# Antibody Fv variants against a DUF861 domain-containing protein

The target is a DUF861 domain-containing protein from Gammaproteobacteria.

Target sequence: MGMKYFEKTQSMDIESLNMDGINVFLQDVVSSNNKSAPITCGMFRMDLGNPLDYTYSYDECKIMLEGEMTITESGVTCTLKPGDVVYFDKGTSVTFESKSSGLAFYVGQRKEGVL

Starting Fv, with heavy (HC) and light (LC) chains each numbered sequentially: VH: QVQLVQSGAEVKKPGASVKLSCKASGYAGPAEPIHWVRQAPGQSLEWLGWIKLKVPDKQYSQKFQDRVTITRDTSARTSYMELSSLRSGDTAVYFCARYDYALYSDAFAYWGKGTLVTVSS VL: DIQMTQSPDSLAVSLGERATINCKSSQSLYLSFFDKHDLAWYQQKPGQPPKVLIYWASTRASGVPDRFSASGSGTDFTLTISSLQAADVAVYYCHQDYSTQPTFGQGTKVEIK

Predicted complex (target, then binder):
């Protein structure tokens, strides 16, 4: 069967990335069988803490599920709320932060487990 | 720092089942699948399947799917592999293995020491 | 399933001489997104688990001596030990993880002549 079902992933326990002072949590859920053009999806949470600087080596889309998350690229800032979508091209450098907590579902064009 | 600690050797009779364990320690990446691979004496390696510890996702070898069951205990960070309807050809060392996701690769960088299962009358 | 065929099955090489092991897959292992081939090489000594030597067909794993090198593309892959040492006596396996059913070659035993 090609369909995989993962109930209640919005509430699952997400492991910390163990970054000093940066309170981010990430868990890949599933990746496509097509390793030639993989997609990987999962959950990303950012809690109050120091901002995360990140440069994408792949394309990614996120949708906000809970809370808020602020994303800055070259001085331009967007605050994401539940239902908002953000997209990043490969090569994009951004800063993530949250004044409280934000949870997003992502789909990135990358191998599972790679950041 | 990544370690895979496997259960001890087993001796079984034909028709029985065996259940082996593999406990993972150390961080190996956000996906964390544990693979099971066996090697009969003097033979090559045969992949049996994998299981993720955090999400209910697994895959079996097509050759073994009718007799193998792979399970997990997430809090114990342990995978179990059970092979049923044992026959003499199942005599092998059973390894667990993991990728090192820091290498951006799906090569098995970490291996347990293996568990010898002997199936004899 | 992708069949992995190694040649030769066994190889005897004098100390300090070159050892060459071939691996052929029944279909291409090329992953265009990564611009890489999903092929690894392992060394296994008696009583030990396999040890990864090469991944992505040509990348040497950390701690692996420079005398080990590998190349290949498509379906044809080669592992080379440029100057065989006593510590290199082992069985060598190629491995594909291109498909959802990973498979290994049958192994090549390397001995000192």

All structures and binding outcomes here are computed from models, not measured.

## 1. LC Ser32Thr

LC Ser32Thr leaves predicted binding essentially unchanged and is not kept. Serine and threonine both only graze target Ser36 from this CDR-L1 position, so the added methyl group seems to have little to engage. The starting design remains the running best.

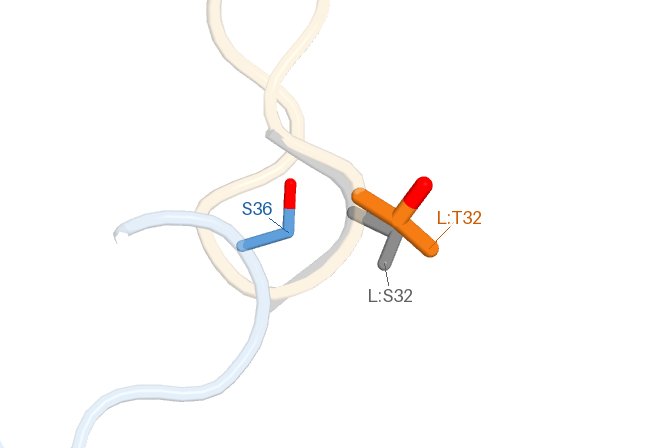
LC Ser32Thr beside target Ser36, with the old side chain in gray, the new one in orange and target residues in blue. Only one of the repeated predictions is pictured each time, with dashes for its possible hydrogen bonds; the text goes by what most predictions agree on, which may be fewer bonds.

## 2. HC Tyr104Glu

HC Tyr104Glu ranks higher and becomes the running best. In CDR-H3, the tyrosine lies against target Lys111 and Val114, while the glutamate keeps only the Val114 contact. An acid may suit the surroundings of the lysine, but no salt bridge appears, and the contacts do not clearly explain the gain.

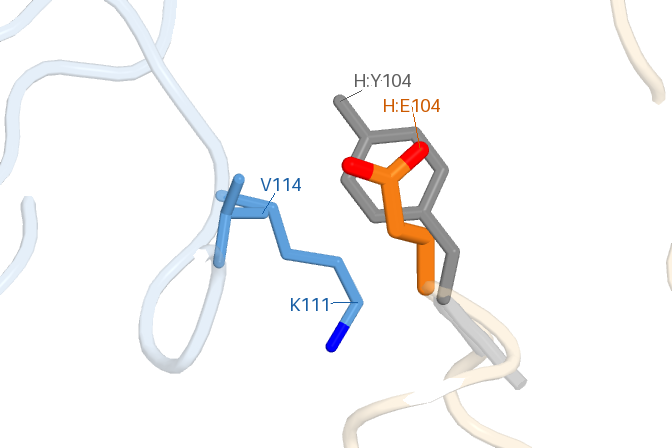
HC Tyr104Glu with target Lys111 and Val114.

## 3. LC Phe33Tyr

LC Phe33Tyr is disfavored by the calculation and dropped. The CDR-L1 phenylalanine rests against target Ser36, Pro38 and Gln109, of which tyrosine retains only Gln109. The added hydroxyl gains no hydrogen bond and probably shifts the ring out of a snug fit.

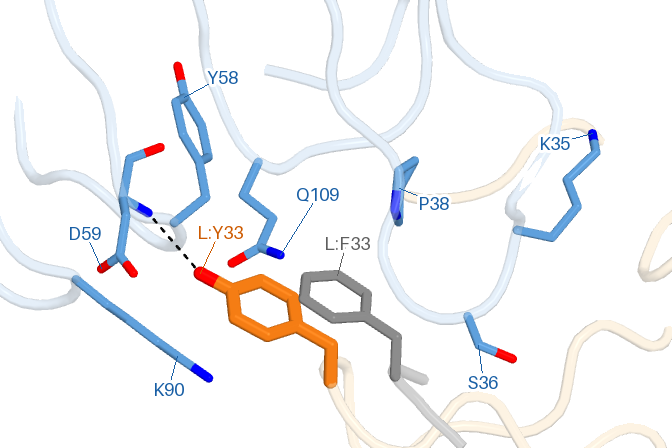
LC Phe33Tyr among target residues including Ser36, Pro38 and Gln109.

## 4. HC Lys54Arg and HC Tyr99Lys

With HC Lys54Arg and HC Tyr99Lys together, predicted binding is improved, and both edits enter the running best. In CDR-H2, the lysine touches target Gln27. Arginine keeps that contact, reaches target Glu15, and hydrogen-bonds to target Gln27 and the Asp13 backbone, as suits its broad, donor-rich guanidinium group.

In CDR-H3, HC Tyr99 only brushes target Lys111, and its replacement puts a positive charge near target Lys35. The arginine looks the likelier source of the gain, but the pairing does not isolate it.

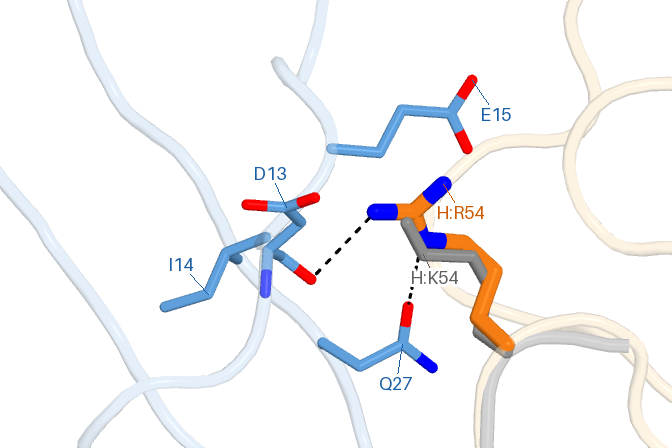
HC Lys54Arg with target Asp13, Ile14, Glu15 and Gln27.

## 5. HC Val55Asp

The modelled interface deteriorates sharply with HC Val55Asp, which is discarded. The CDR-H2 valine makes a hydrophobic contact with target Val29. With aspartate, the complex cannot be placed reliably, so its contacts are unknown. The cost of burying a charge against a nonpolar side chain is a plausible cause.

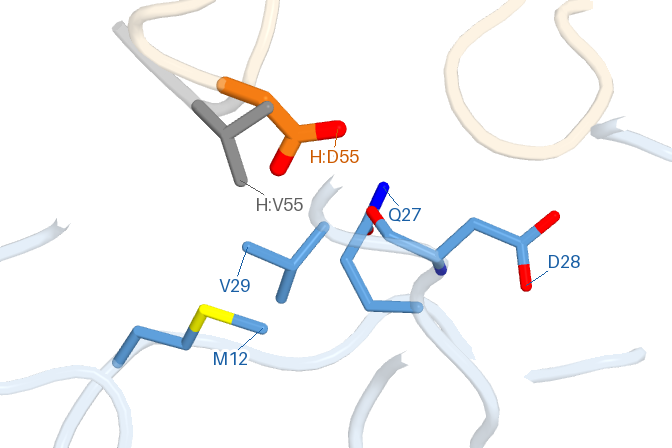
HC Val55Asp with target Met12, Gln27, Asp28 and Val29.

## 6. LC Asp38Tyr

LC Asp38Tyr ranks far lower than the running best and is set aside. The CDR-L1 aspartate forms a salt bridge with target Lys35, whereas tyrosine contacts and hydrogen-bonds to target Lys111. HC Asp106 also loses its bridge to target Lys35. The new contacts apparently cannot make up for weakening the acidic cluster around that lysine.

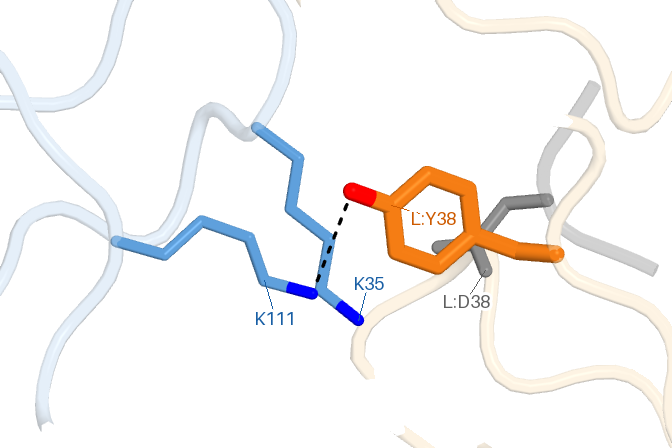
LC Asp38Tyr with target Lys35 and Lys111.

## 7. HC Tyr101Ile and LC Tyr30Thr

Combining HC Tyr101Ile with LC Tyr30Thr greatly reduces predicted binding, and neither is retained. The CDR-H3 tyrosine covers target Glu112 and Gly113, but isoleucine reaches only Gly113. A flat ring may fit this stretch better than a branched chain. LC position 30, in CDR-L1, has no lasting target contact with either residue, though it could matter by supporting its loop.

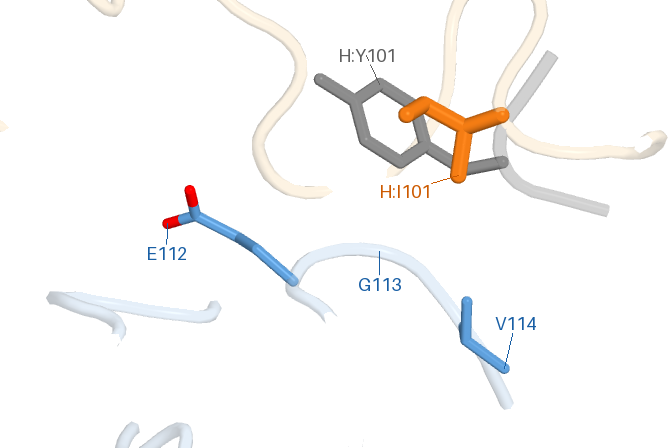
HC Tyr101Ile with target Glu112, Gly113 and Val114.

## 8. HC Pro33Arg

HC Pro33Arg outperforms the running best in silico and is carried forward. The CDR-H1 proline scarcely reaches target Glu112, while the long, positive arginine forms a salt bridge with it. HC Lys52 gives up its own bridge to that glutamate, so the gain may reflect a better-placed partner for the same charge.

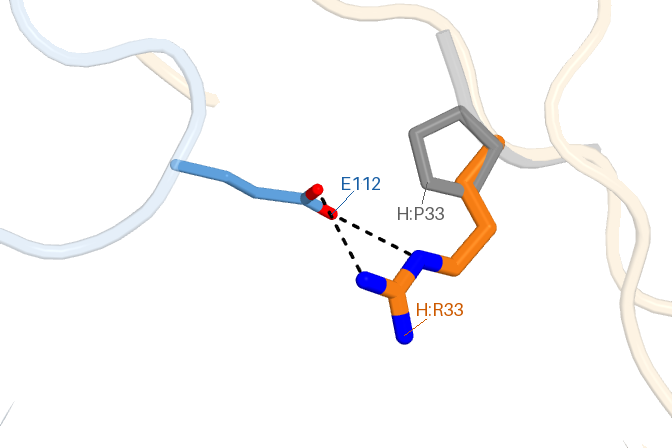
HC Pro33Arg with target Glu112.

## 9. HC Pro30Asp and HC Trp50Asp

The variant with HC Pro30Asp and HC Trp50Asp ranks lower and goes no further. The CDR-H1 proline nestles against target Leu17, Leu26, Gly113 and Leu115, with backbone hydrogen bonds to Gln27 and Asp28. Aspartate keeps only the Leu26 contact and Gln27 bond, and brings its charge close to target Asp28. It seems poorly matched to this leucine-rich patch.

In CDR-H2, HC Trp50 just touches target Lys4, and its replacement makes no stable contact. Removing that large ring may also contribute.

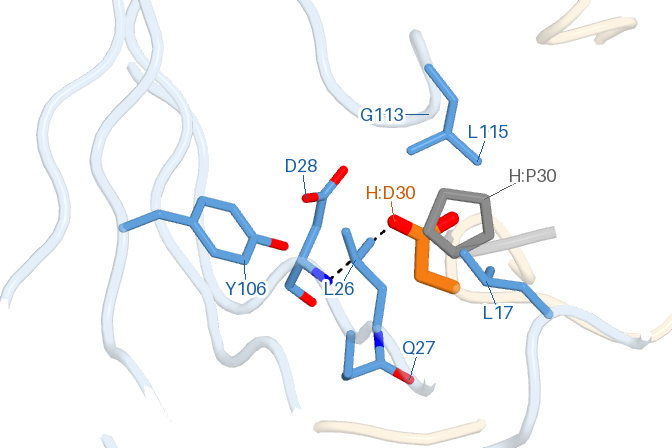
HC Pro30Asp among target residues including Leu17, Leu26, Asp28, Gly113 and Leu115.

## 10. LC Asp38Tyr

LC Asp38Tyr, now made with HC Arg33 present, is strongly disfavored by the calculation and again left out. This time the tyrosine only skims target Lys35 and Lys111. As in variant 6, both LC position 38 and HC Asp106 lose their salt bridges to target Lys35, reinforcing the inference that this lysine needs its acidic partners.

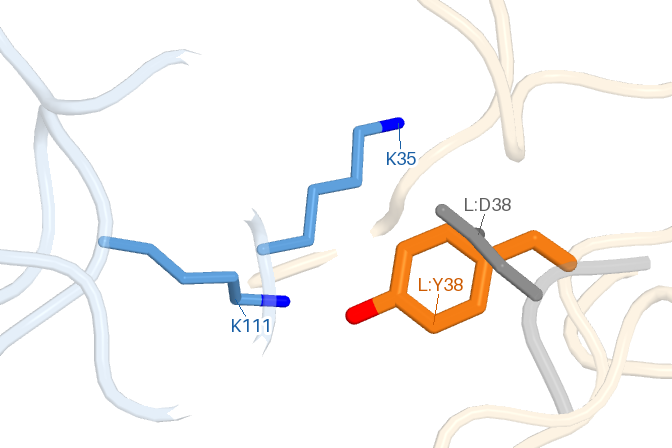
LC Asp38Tyr with target Lys35 and Lys111.

## 11. HC Pro30Ile and HC Lys99Tyr

Predicted binding is about the same with HC Pro30Ile and HC Lys99Tyr, so the running best stands. Isoleucine preserves the proline's backbone hydrogen bonds and most of its nonpolar contacts, trading target Leu17 for Asp28. Restoring HC Tyr99 removes the like-charge pairing with target Lys35 but adds no persistent contact. HC position 30 appears to accept another hydrophobic residue, although the two edits could offset each other.

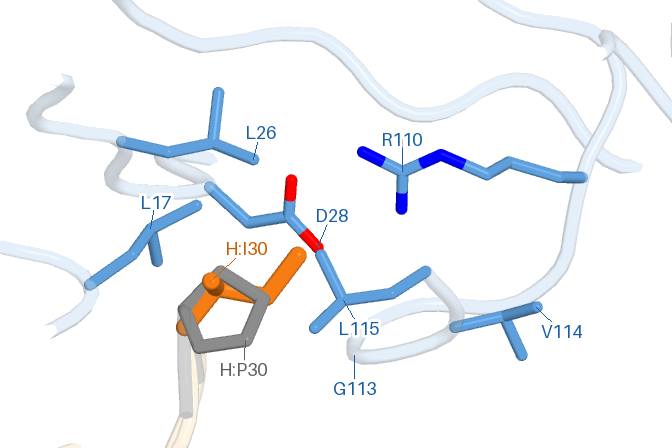
HC Pro30Ile among target residues including Leu17, Leu26, Asp28, Gly113 and Leu115.

## 12. HC Tyr101Phe and LC Leu31Ser

Together, HC Tyr101Phe and LC Leu31Ser underperform in silico and are not adopted. Phenylalanine keeps the tyrosine's contacts with target Glu112 and Gly113. In CDR-L1, serine exchanges the leucine's packing against target Lys35 for a hydrogen bond to its backbone, and LC Asp38 loses its salt bridge there. Nonpolar cover may help position the lysine, but a cost from losing the tyrosine hydroxyl cannot be excluded.

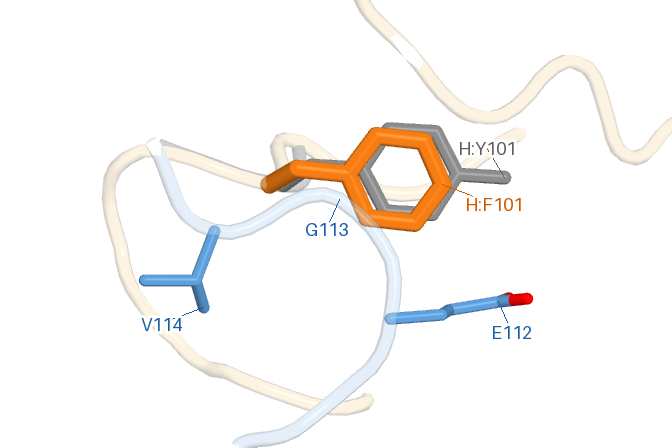
HC Tyr101Phe with target Glu112, Gly113 and Val114.

## 13. HC Ala31Tyr and HC Asp106Glu

HC Ala31Tyr paired with HC Asp106Glu ranks much lower, and both are rejected. The CDR-H1 alanine touches target Glu112. Tyrosine adds contacts with target Asp28 and Gly113, including a hydrogen bond to the glycine backbone. In CDR-H3, glutamate preserves the aspartate's salt bridges to target Lys35 and Lys111. These contacts do not explain the drop, though either larger side chain might introduce strain.

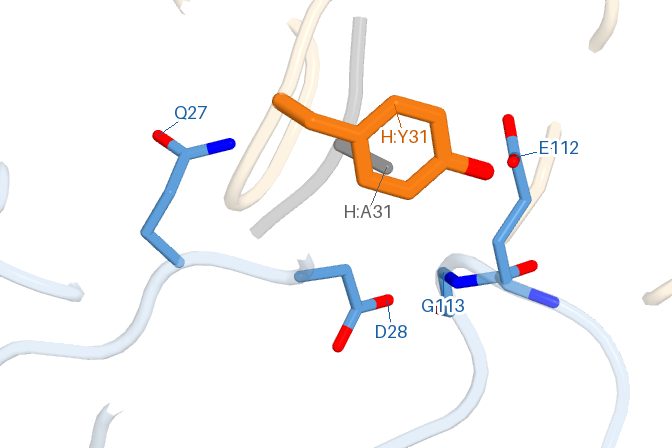
HC Ala31Tyr with target Gln27, Asp28, Glu112 and Gly113.

## 14. HC Tyr27Trp and LC Phe34Pro

With HC Tyr27Trp and LC Phe34Pro, the modelled interface deteriorates severely, and the pair is dropped. In CDR-H1, tryptophan settles against target Leu17 and Leu115, which tyrosine hardly reaches. In CDR-L1, proline gives up the phenylalanine's contacts with target Pro38 and Lys111, and neighboring LC Phe33 loses target Gln109. The missing ring and proline's backbone constraint are the likelier causes, but the tryptophan's own effect is unresolved.

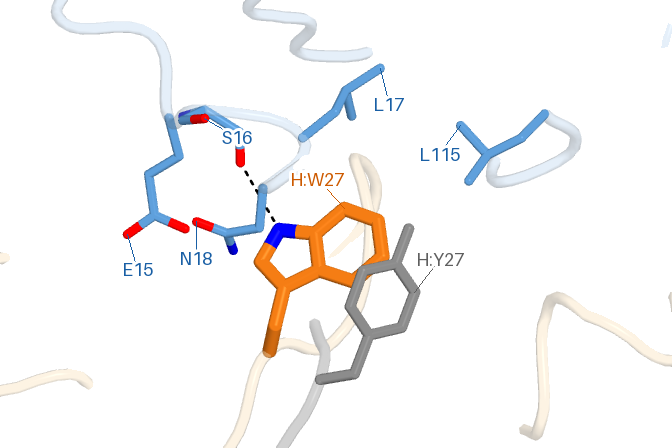
HC Tyr27Trp among target residues including Leu17 and Leu115.

## 15. HC Asp106Val

HC Asp106Val causes a large reduction in predicted binding and is not kept. The aspartate bridges target Lys35 and Lys111, whereas valine merely leans against Lys111. LC Asp38 loses its bridge to target Lys35 too, suggesting that the two acids hold the lysine cooperatively. Charge appears important here, though variant 13 leaves open whether any acid would serve.

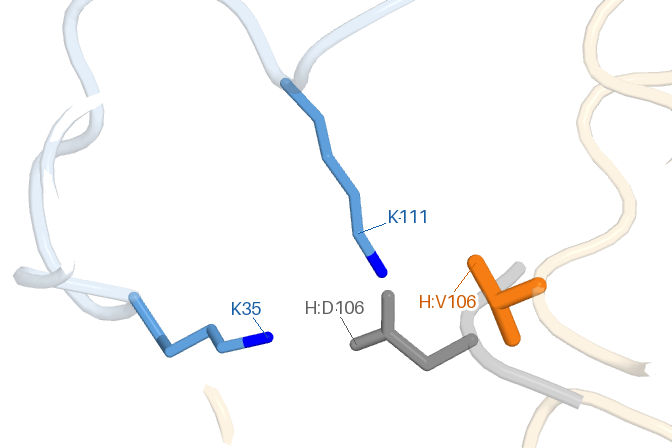
HC Asp106Val with target Lys35 and Lys111.

## 16. HC Arg33Leu and HC Ala107Val

The calculation disfavors HC Arg33Leu with HC Ala107Val, leaving the running best in place. Leucine cannot form the arginine's salt bridge and makes only glancing contact with target Glu112, which pairs with HC Lys52 again. HC position 107, in CDR-H3, does not engage the target consistently as alanine or valine. The result fits the preference for arginine in variant 8, although the valine may share responsibility.

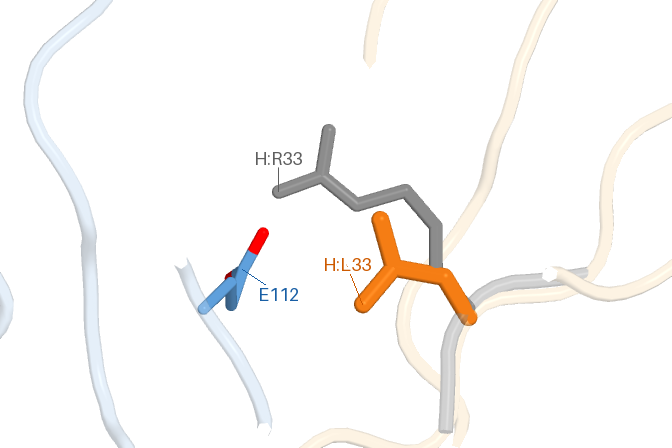
HC Arg33Leu with target Glu112.

## 17. LC Leu31Val

LC Leu31Val ranks about level with the running best and is not carried forward. Valine lies against target Lys35 as leucine does, so a smaller aliphatic side chain seems sufficient. Nearby, LC Ser32 gains hydrogen bonds to target Ser36 while LC Phe34 loses contact with target Pro38, changes that may roughly cancel.

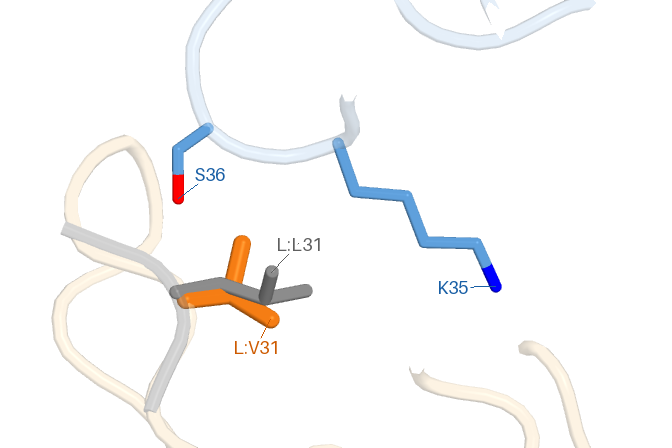
LC Leu31Val with target Lys35 and Ser36.

## The final design and what the target wants

The overall best is variant 8, which carries HC Pro33Arg, Lys54Arg, Tyr99Lys and Tyr104Glu with an unchanged LC. It ranks far higher than the starting design, and its interface is predicted with confidence.

Final sequence: VH: QVQLVQSGAEVKKPGASVKLSCKASGYAGPAERIHWVRQAPGQSLEWLGWIKLRVPDKQYSQKFQDRVTITRDTSARTSYMELSSLRSGDTAVYFCARKDYALESDAFAYWGKGTLVTVSS VL: DIQMTQSPDSLAVSLGERATINCKSSQSLYLSFFDKHDLAWYQQKPGQPPKVLIYWASTRASGVPDRFSASGSGTDFTLTISSLQAADVAVYYCHQDYSTQPTFGQGTKVEIK

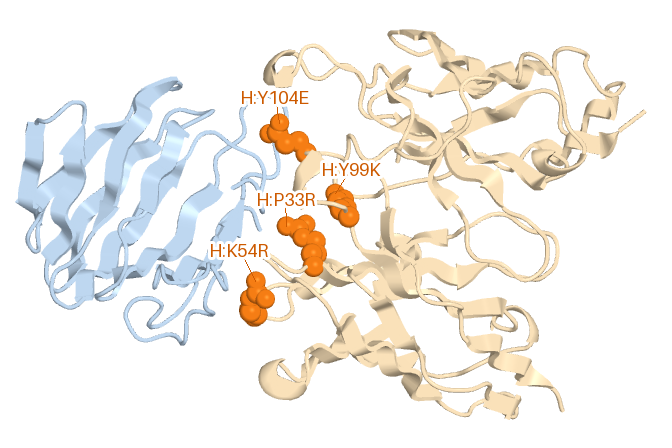
The whole final complex, with the target in pale blue, the binder in pale orange and side chains that differ from the start as orange spheres.

The predictions favor charges matched to the target's loops. Target Lys35 takes acidic partners at LC Asp38, LC Asp97 and HC Asp106, the last also bridging target Lys111. Target Glu112 is best served by HC Arg33 among the residues tried there. Glutamate is preferred to tyrosine at HC 104, for unclear reasons. HC Arg54 supplies hydrogen bonding to target Gln27, though its benefit is not separated from that of HC Lys99.

Around these charges, the models favor nonpolar side chains: proline or perhaps isoleucine at HC 30 on the target's leucine patch, HC Val55 against target Val29, and leucine or valine at LC 31 along target Lys35. Aromatic rings fit at HC Tyr101, over target Glu112 and Gly113, and at LC Phe33 and Phe34, beside target Pro38.

The clearest changes to avoid are removing the acid at LC 38 or HC 106, placing aspartate at HC 55, and adding a hydroxyl to LC Phe33. Paired edits also caution against an acid at HC 30 and against losing the rings at HC 101 or LC 34. Extra contacts from a bulkier side chain do not by themselves signal better predicted binding.